Client: The target is a PRC-barrel domain-containing protein from unclassified Candidatus Bathyarchaeota, possibly just one domain: MFMRPSELEGKNVIETGGRILGTVSGIEFDLSSWKVTHLKVQLSYDSVESLGYKRPRLGRVEIKVPVDVVKAVSDVITIDKSIKDLRRPT

The starting nanobody, numbered sequentially along its chain, is: QVQLQESGGGLVQAGGSLRLSCAGSGRFRDVSSNAWFRQAPGKEREFVSSIDTADGRTVYRDSVKGRFTIARDNAANAVYLQMNSLKPEDTAVYYCAALFLAALETYWGQGTQVTVSS

A model of the two together, with the target as the first chain:
């Protein structure tokens, strides 16, 4: 394993409207620049339908959030996008 | 919030050894992992080795396995690269890097030149 996301795993991701989008379940990493490019976010129950995903029978929905939209990292992660901004196109 | 400074580079004959040092300041003890990269003239920067600060796990580029050893000394706020059995192909500027996952940032040193003569 090239790196571990344990320092970020489980943190709540808060969208601009103040709602919990989900929790960090992992990262994507670019080996050539040696930087994190995306957070993998396991969506909260309420966020799944709000973002336009179907609730799966098993497991949870996971999306990728580019680190470019992360506003702050603390006990929680805040992003500068709303649920509306992240919603799947129709 | 992490500053890195490499040292220990120089000129060495093929088959020789060098030990590179990376002195860390600021929040160096809070970083998630450290790495060495290198860049030869006219080439892209390439990964050499990394070490995870939590469990000490290391990764090496295949071409340096068995010859190079990365180590971290928390008390000294330093990371080292022991380079043995050096080859002319190892000639490059060597860069120290620090990955700070809690801030989603990567910090780089200024580099130190390693020249291996044949």
């Amino acid at each position: 394993m090239f790196m571990r996301p344990s320092e970020l795993e489980g943190k709540n991701v808060i969208e601009t409207g103040g709602r919990i989008l989900g929790t960090v379940s992992g990262i994507e990493f670019d080996l050539s620049s040696w930087k994190v490019t995306h957070l993998k976010v396991q969506l909260s129950y309420d966020s799944v339908e709000s973002l336009g995903y179907k609730r799966p029978r098993l497991g949870r929905v996971e999306i990728k959030v580019p680190v470019d939209v992360v506003k702050a990292v603390s006990d929680v992660i805040t992003i500068d996008k709303s649920i509306k901004d992240l919603r799947r196109p129709t | 919030q992490v500053q890195l400074q490499e040292s220990g580079g120089g000129l060495v004959q093929a088959g020789g050894s060098l030990r590179l040092s990376c002195a860390g300041s600021g929040r160096f003890r809070d970083v998630s992992s450290n790495a060495w990269f290198r860049q030869a003239p006219g080439k892209e920067r390439e990964f050499v080795s990394s070490i995870d600060t939590a469990d000490g796990r290391t990764v090496y580029r295949d071409s340096v396995k068995g010859r190079f050893t990365i180590a971290r000394d928390n008390a000294a706020n330093a990371v080292y690269l022991q380079m043995n059995s050096l080859k002319p192909e190892d000639t490059a500027v060597y860069y120290c890097a620090a990955l700070f996952l809690a801030a989603l940032e990567t910090y780089w040193g200024q580099g130190t030149q390693v020249t291996v003569s044949s």

Where do they meet?

Consultant: On a largely hydrophobic target surface that includes strand residues Met3, Phe29, Trp34, Leu39 and Val73, with loop residue Glu7 nearby. The binder uses all three CDRs, plus framework Phe37 and Trp108, which lie against target Trp34. Nothing here is measured in a lab: every structure and outcome is computed.

Client: Is the Leu99→Tyr mutant predicted to bind less well than the starting design?

Consultant: Yes, less well. In the binder's CDR3, Leu99 nestles against target Met3, Phe29 and Trp34. The mutant has no reliable pose, perhaps because a larger ring with a polar hydroxyl fits that greasy spot poorly.

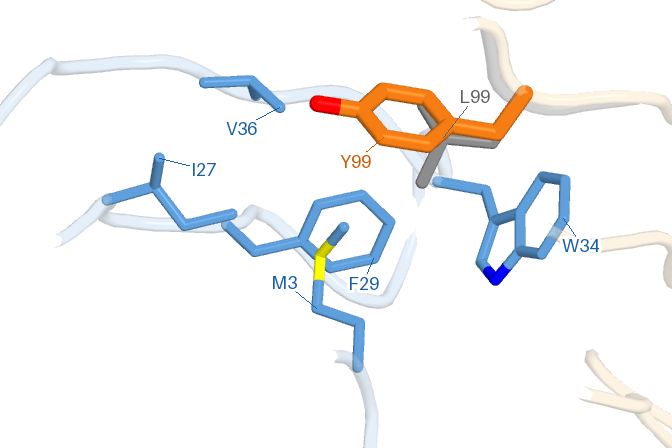
Leu99→Tyr, overlaid on the earlier pose near target Met3, Phe29 and Trp34, with the old side chain gray, the new one orange and target residues blue. Here and below, any dashes link polar atoms that lie close in one sampled model; the text follows the consensus of the predictions, so the two can differ.

Client: Indicate whether Ser32→Thr + Leu104→Tyr raises, lowers or preserves predicted binding.

Consultant: It lowers it. The binder's CDR1 Ser32 hydrogen-bonds to target Glu7, while CDR3 Leu104 sits among target Leu8, Val36, Leu39, Val67, Val70 and Val73. The mutant cannot be placed confidently. Tyrosine may crowd that aliphatic pocket, though either mutation could be responsible.

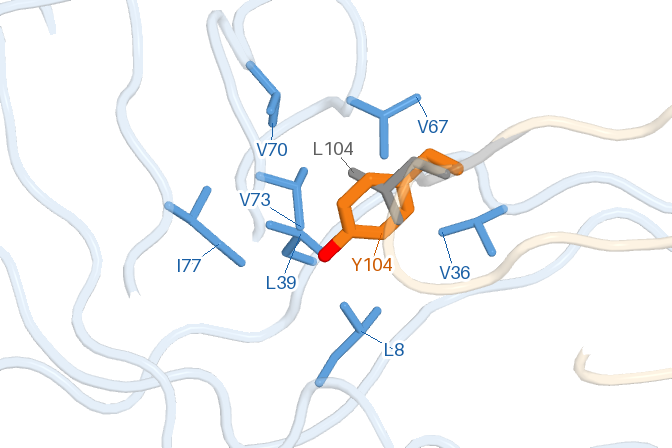
Leu104→Tyr, overlaid on the earlier pose among target Leu8, Leu39, Val70 and Val73.

Client: Is predicted binding better after Ser32→Tyr + Ser33→Arg, or not?

Consultant: It's worse, with no dependable pose. These CDR1 serines contact target Glu7 and Trp34 respectively, and two bulky replacements together may not fit.

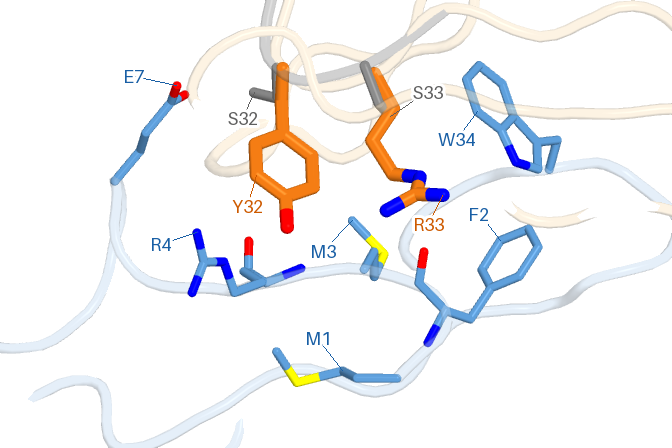
Ser32→Tyr + Ser33→Arg, overlaid on the earlier pose near target Glu7 and Trp34.

Client: Is Val31→Leu + Ser50→Pro expected to bind less well than the incumbent?

Consultant: Yes, and its placement is uncertain. CDR1 Val31 only grazes target Glu7, and CDR2 Ser50 target Trp34, so lost contacts explain little. Proline, lacking a backbone NH, might disturb the binder's strand.

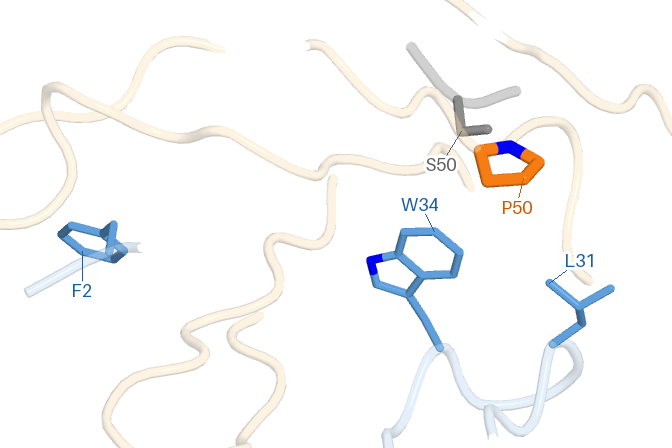
Ser50→Pro near target Phe2, Leu31 and Trp34.

Client: Does Phe100→Leu raise, lower or preserve predicted binding?

Consultant: It raises it, making this the incumbent. Neither side chain at this CDR3 position touches the target consistently, so contacts don't explain the gain. An effect on loop shape is possible.

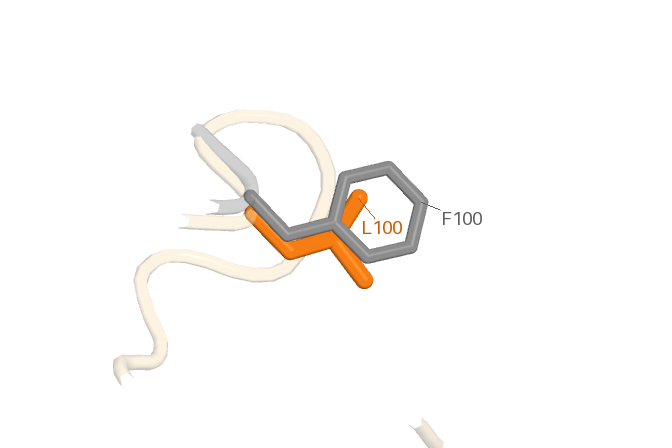
Phe100→Leu, with no target residue close enough to draw.

Client: Is modelled binding better after Ser50→Val + Thr58→Ile?

Consultant: No, about the same, so the incumbent stays. The pose changes, though: in CDR2, Ser50 brushes target Phe2 and Trp34, whereas Val50 rests on target Gly18 and Ile20. Binder position 58 makes no lasting contact either way.

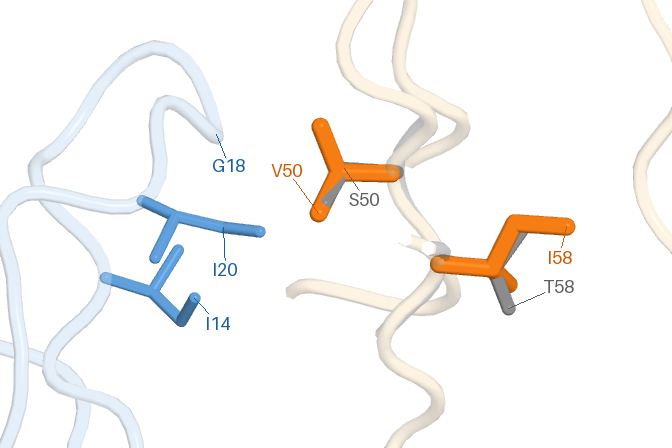
Ser50→Val + Thr58→Ile near target Ile14, Gly18 and Ile20, with the old binder overlaid on the new pose.

Client: Is Ser32→Glu + Leu101→Ile predicted to bind less well?

Consultant: Yes, with no convincing pose. The incumbent's Ser32 hydrogen-bonds to target Glu7 and, through backbone, to target Arg4; its CDR3 Leu101 leans on target Met3 and Glu7. The new glutamate may repel Glu7, but isoleucine's different branching could also matter.

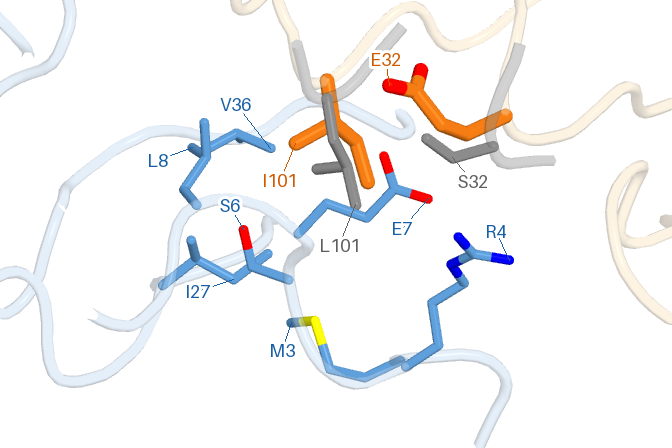
Ser32→Glu + Leu101→Ile near target Met3, Arg4 and Glu7.

Client: Indicate how Ser33→Lys + Ser50→Gln affects predicted binding.

Consultant: It raises it, and both mutations join the incumbent. The binder's Lys33 lies against target Trp34, as serine did, while Gln50 turns a glancing contact with that tryptophan into a hydrogen bond. Lysine's long chain suits a ring face and glutamine reaches farther than serine, so either could contribute.

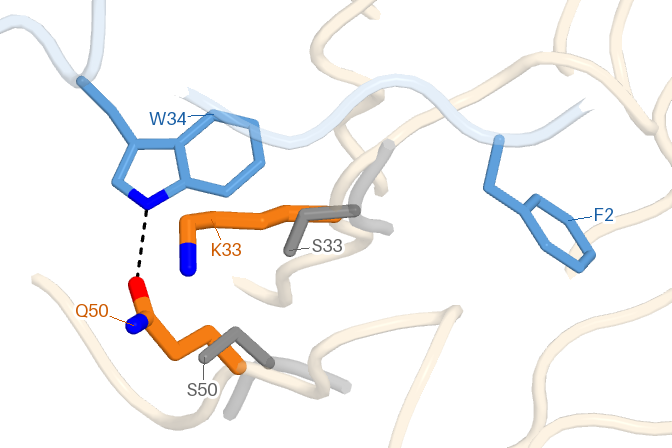
Ser33→Lys + Ser50→Gln beside target Phe2 and Trp34.

Client: Is predicted binding better after Val31→Phe + Asn34→Phe + Ala97→Trp, or not?

Consultant: It's far worse, without a credible pose. In the incumbent, CDR1 Val31 and Asn34 skim target Phe2 and Trp34 respectively, and CDR3 Ala97 sits against that tryptophan. Three added aromatics may overfill the space.

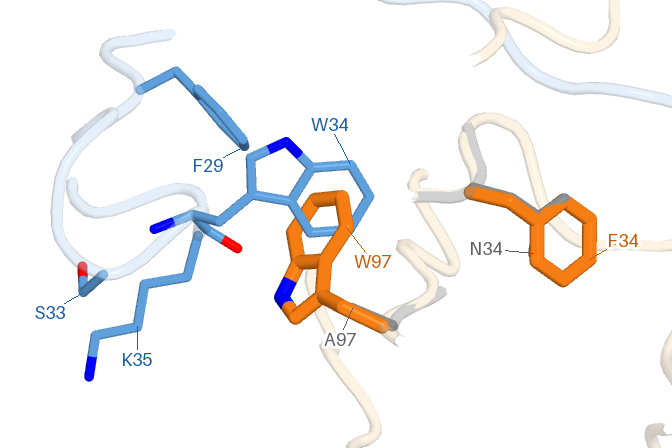
Asn34→Phe + Ala97→Trp, overlaid on the earlier pose near target Phe29 and Trp34.

Client: Is Leu101→Arg + Leu104→Ile expected to bind less well?

Consultant: Yes, much less well. The incumbent's Leu101 touches target Pro5, and its Leu104 meets target Leu39, Val67, Val70 and Val73. No trustworthy pose remains. Added charge or altered branching could each spoil that hydrophobic packing.

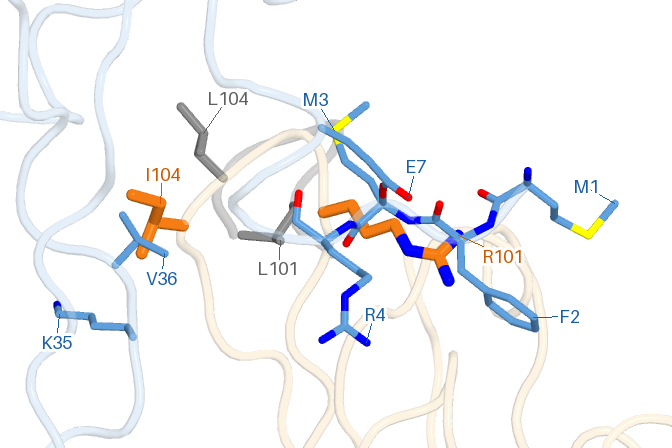
Leu101→Arg + Leu104→Ile, overlaid on the earlier pose near target Met3, Glu7 and Val36.

Client: Does Ala98→Ile + Leu101→Ile + Thr106→Asp raise, lower or preserve predicted binding?

Consultant: It lowers it sharply, leaving the pose unresolved. In the incumbent's CDR3, Ala98 grazes target Trp34, Leu101 meets target Pro5, and Thr106 both rests on Trp34 and hydrogen-bonds to its backbone. Aspartate lacks threonine's methyl and hydroxyl, one possible cause among three.

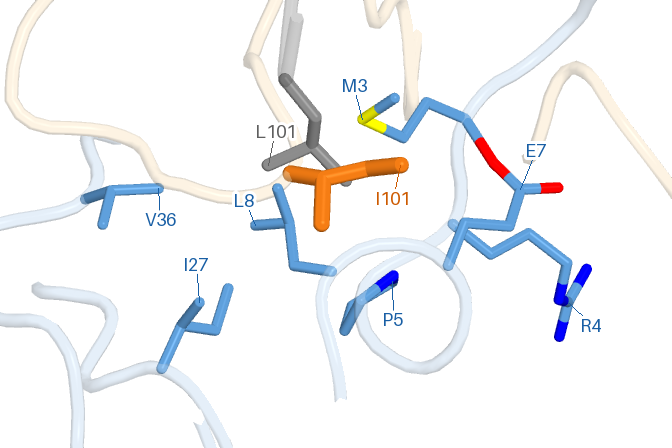
Leu101→Ile, overlaid on the earlier pose near target Met3, Pro5 and Glu7.

Client: Is modelled binding better after Arg29→Phe + Gln50→Ser + Ala54→Gly?

Consultant: No, worse. Binder position 50 loses its hydrogen bond to target Trp34, the likeliest cause, though not an isolated one. CDR1 position 29 also gives up faint contacts with target Met1 and Phe2, and CDR2 position 54 stops brushing Phe2 while still grazing target Arg4.

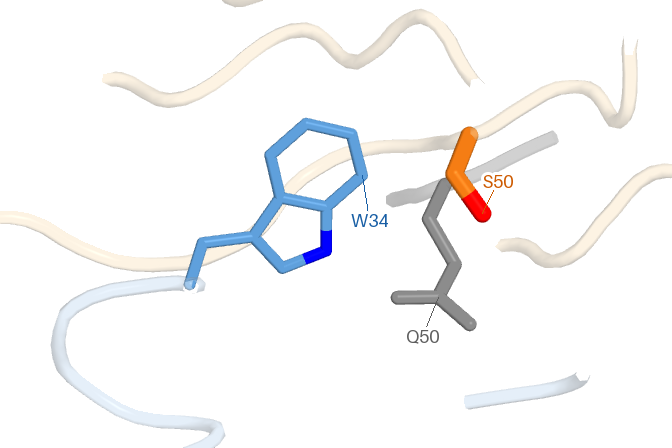
Gln50→Ser beside target Trp34.

Client: Is Ser32→Asn + Leu99→Arg predicted to bind less well?

Consultant: Yes, far less well, with no reliable pose. The incumbent's Ser32 hydrogen-bonds to the backbone of target Met3, and its Leu99 lies against target Phe29 and Trp34. Burying arginine's charge there would probably be costly.

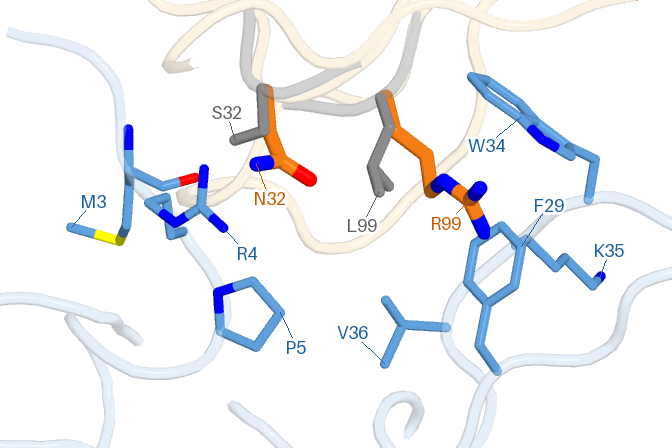
Ser32→Asn + Leu99→Arg, overlaid on the earlier pose near target Met3, Phe29 and Trp34.

Client: Indicate what Leu99→Trp + Leu104→Tyr + Thr106→Arg does to predicted binding.

Consultant: It lowers it greatly, and the mutant cannot be placed confidently. The binder's Leu99 and Thr106 both contact target Trp34, and its Leu104 occupies the aliphatic pocket. Enlarging all three plausibly prevents CDR3 from seating.

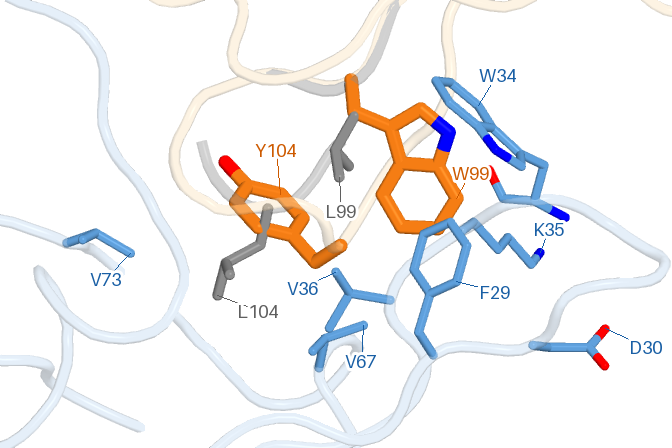
Leu99→Trp + Leu104→Tyr, overlaid on the earlier pose near target Phe29, Trp34, Val67 and Val73.

Client: Is predicted binding better after Ser32→Asn alone, or not?

Consultant: Not better; essentially unchanged, so the incumbent keeps serine. This binder position trades a hydrogen bond to target Met3's backbone for one to target Glu7. That tolerance points to Leu99→Arg as the trouble in the earlier pair.

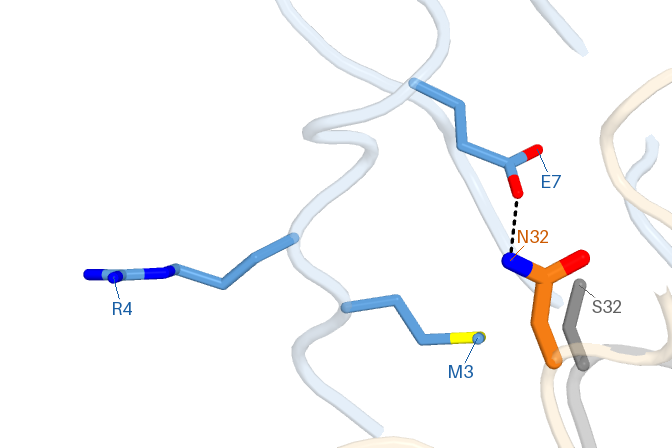
Ser32→Asn near target Met3, Arg4 and Glu7.

Client: Is Asn34→Phe expected to bind less well than the incumbent?

Consultant: Yes, less well. Both binder side chains merely brush target Trp34, so contacts don't explain the loss. The ring might disturb the nanobody's own packing.

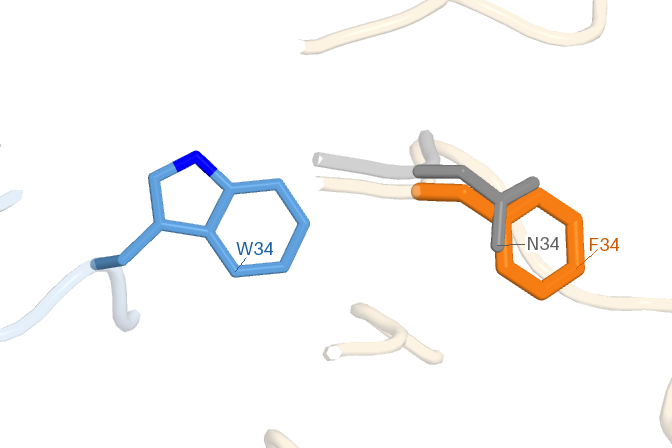
Asn34→Phe near target Trp34.

Client: Does Ser32→Asn + Thr53→Val + Ala54→Gly raise, lower or preserve predicted binding?

Consultant: It raises it, and all three are kept. The binder's Asn32 again bonds to target Glu7 instead of Met3. In CDR2, Thr53 rested on target Phe2 and Ala54 grazed target Phe2 and Arg4, but neither replacement makes steady contact. Since Ser32→Asn alone is neutral, the CDR2 mutations probably contribute, though contacts don't show how.

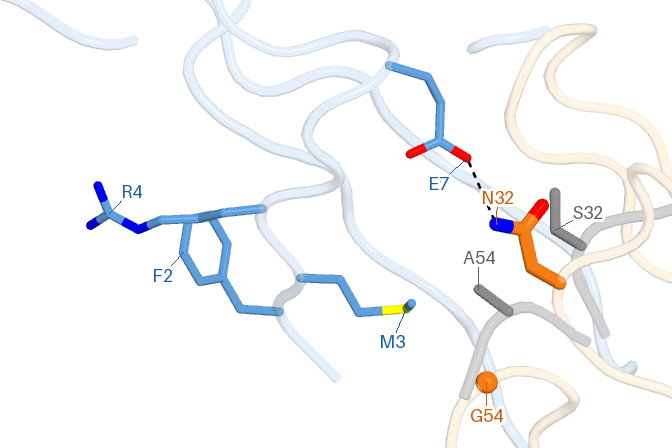
Ser32→Asn + Ala54→Gly near target Phe2, Arg4 and Glu7.

Client: Which design is best overall?

Consultant: That one, carrying Ser32→Asn + Ser33→Lys + Ser50→Gln + Thr53→Val + Ala54→Gly + Phe100→Leu. It is predicted to bind far better than the start, with moderate confidence in its interface: QVQLQESGGGLVQAGGSLRLSCAGSGRFRDVNKNAWFRQAPGKEREFVSQIDVGDGRTVYRDSVKGRFTIARDNAANAVYLQMNSLKPEDTAVYYCAALLLAALETYWGQGTQVTVSS

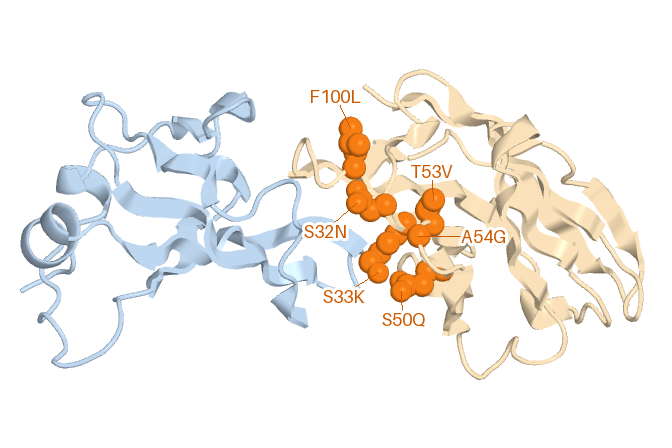
The whole final complex, target pale blue and binder pale orange, with side chains that differ from the start as orange spheres.

Client: What does this target want from a binder?

Consultant: The predictions favor surrounding target Trp34 with the binder's Lys33, Ala35, Phe37, Ala97, Leu99 and Thr106, with hydrogen bonds from Gln50 and Thr106. They favor leucines in CDR3: Leu99 against target Phe29, Leu101 against target Pro5 and Glu7, and Leu104 among target Leu8, Leu39, Val70 and Val73. Binder position 32 suits a small, neutral hydrogen-bond donor, serine or asparagine, near target Glu7.

They disfavor tyrosine or arginine at binder position 99 and phenylalanine at 34. Replacing the binder's Leu101, Leu104 or Thr106, or putting glutamate at 32, also looks risky, although that evidence comes only from combined mutations.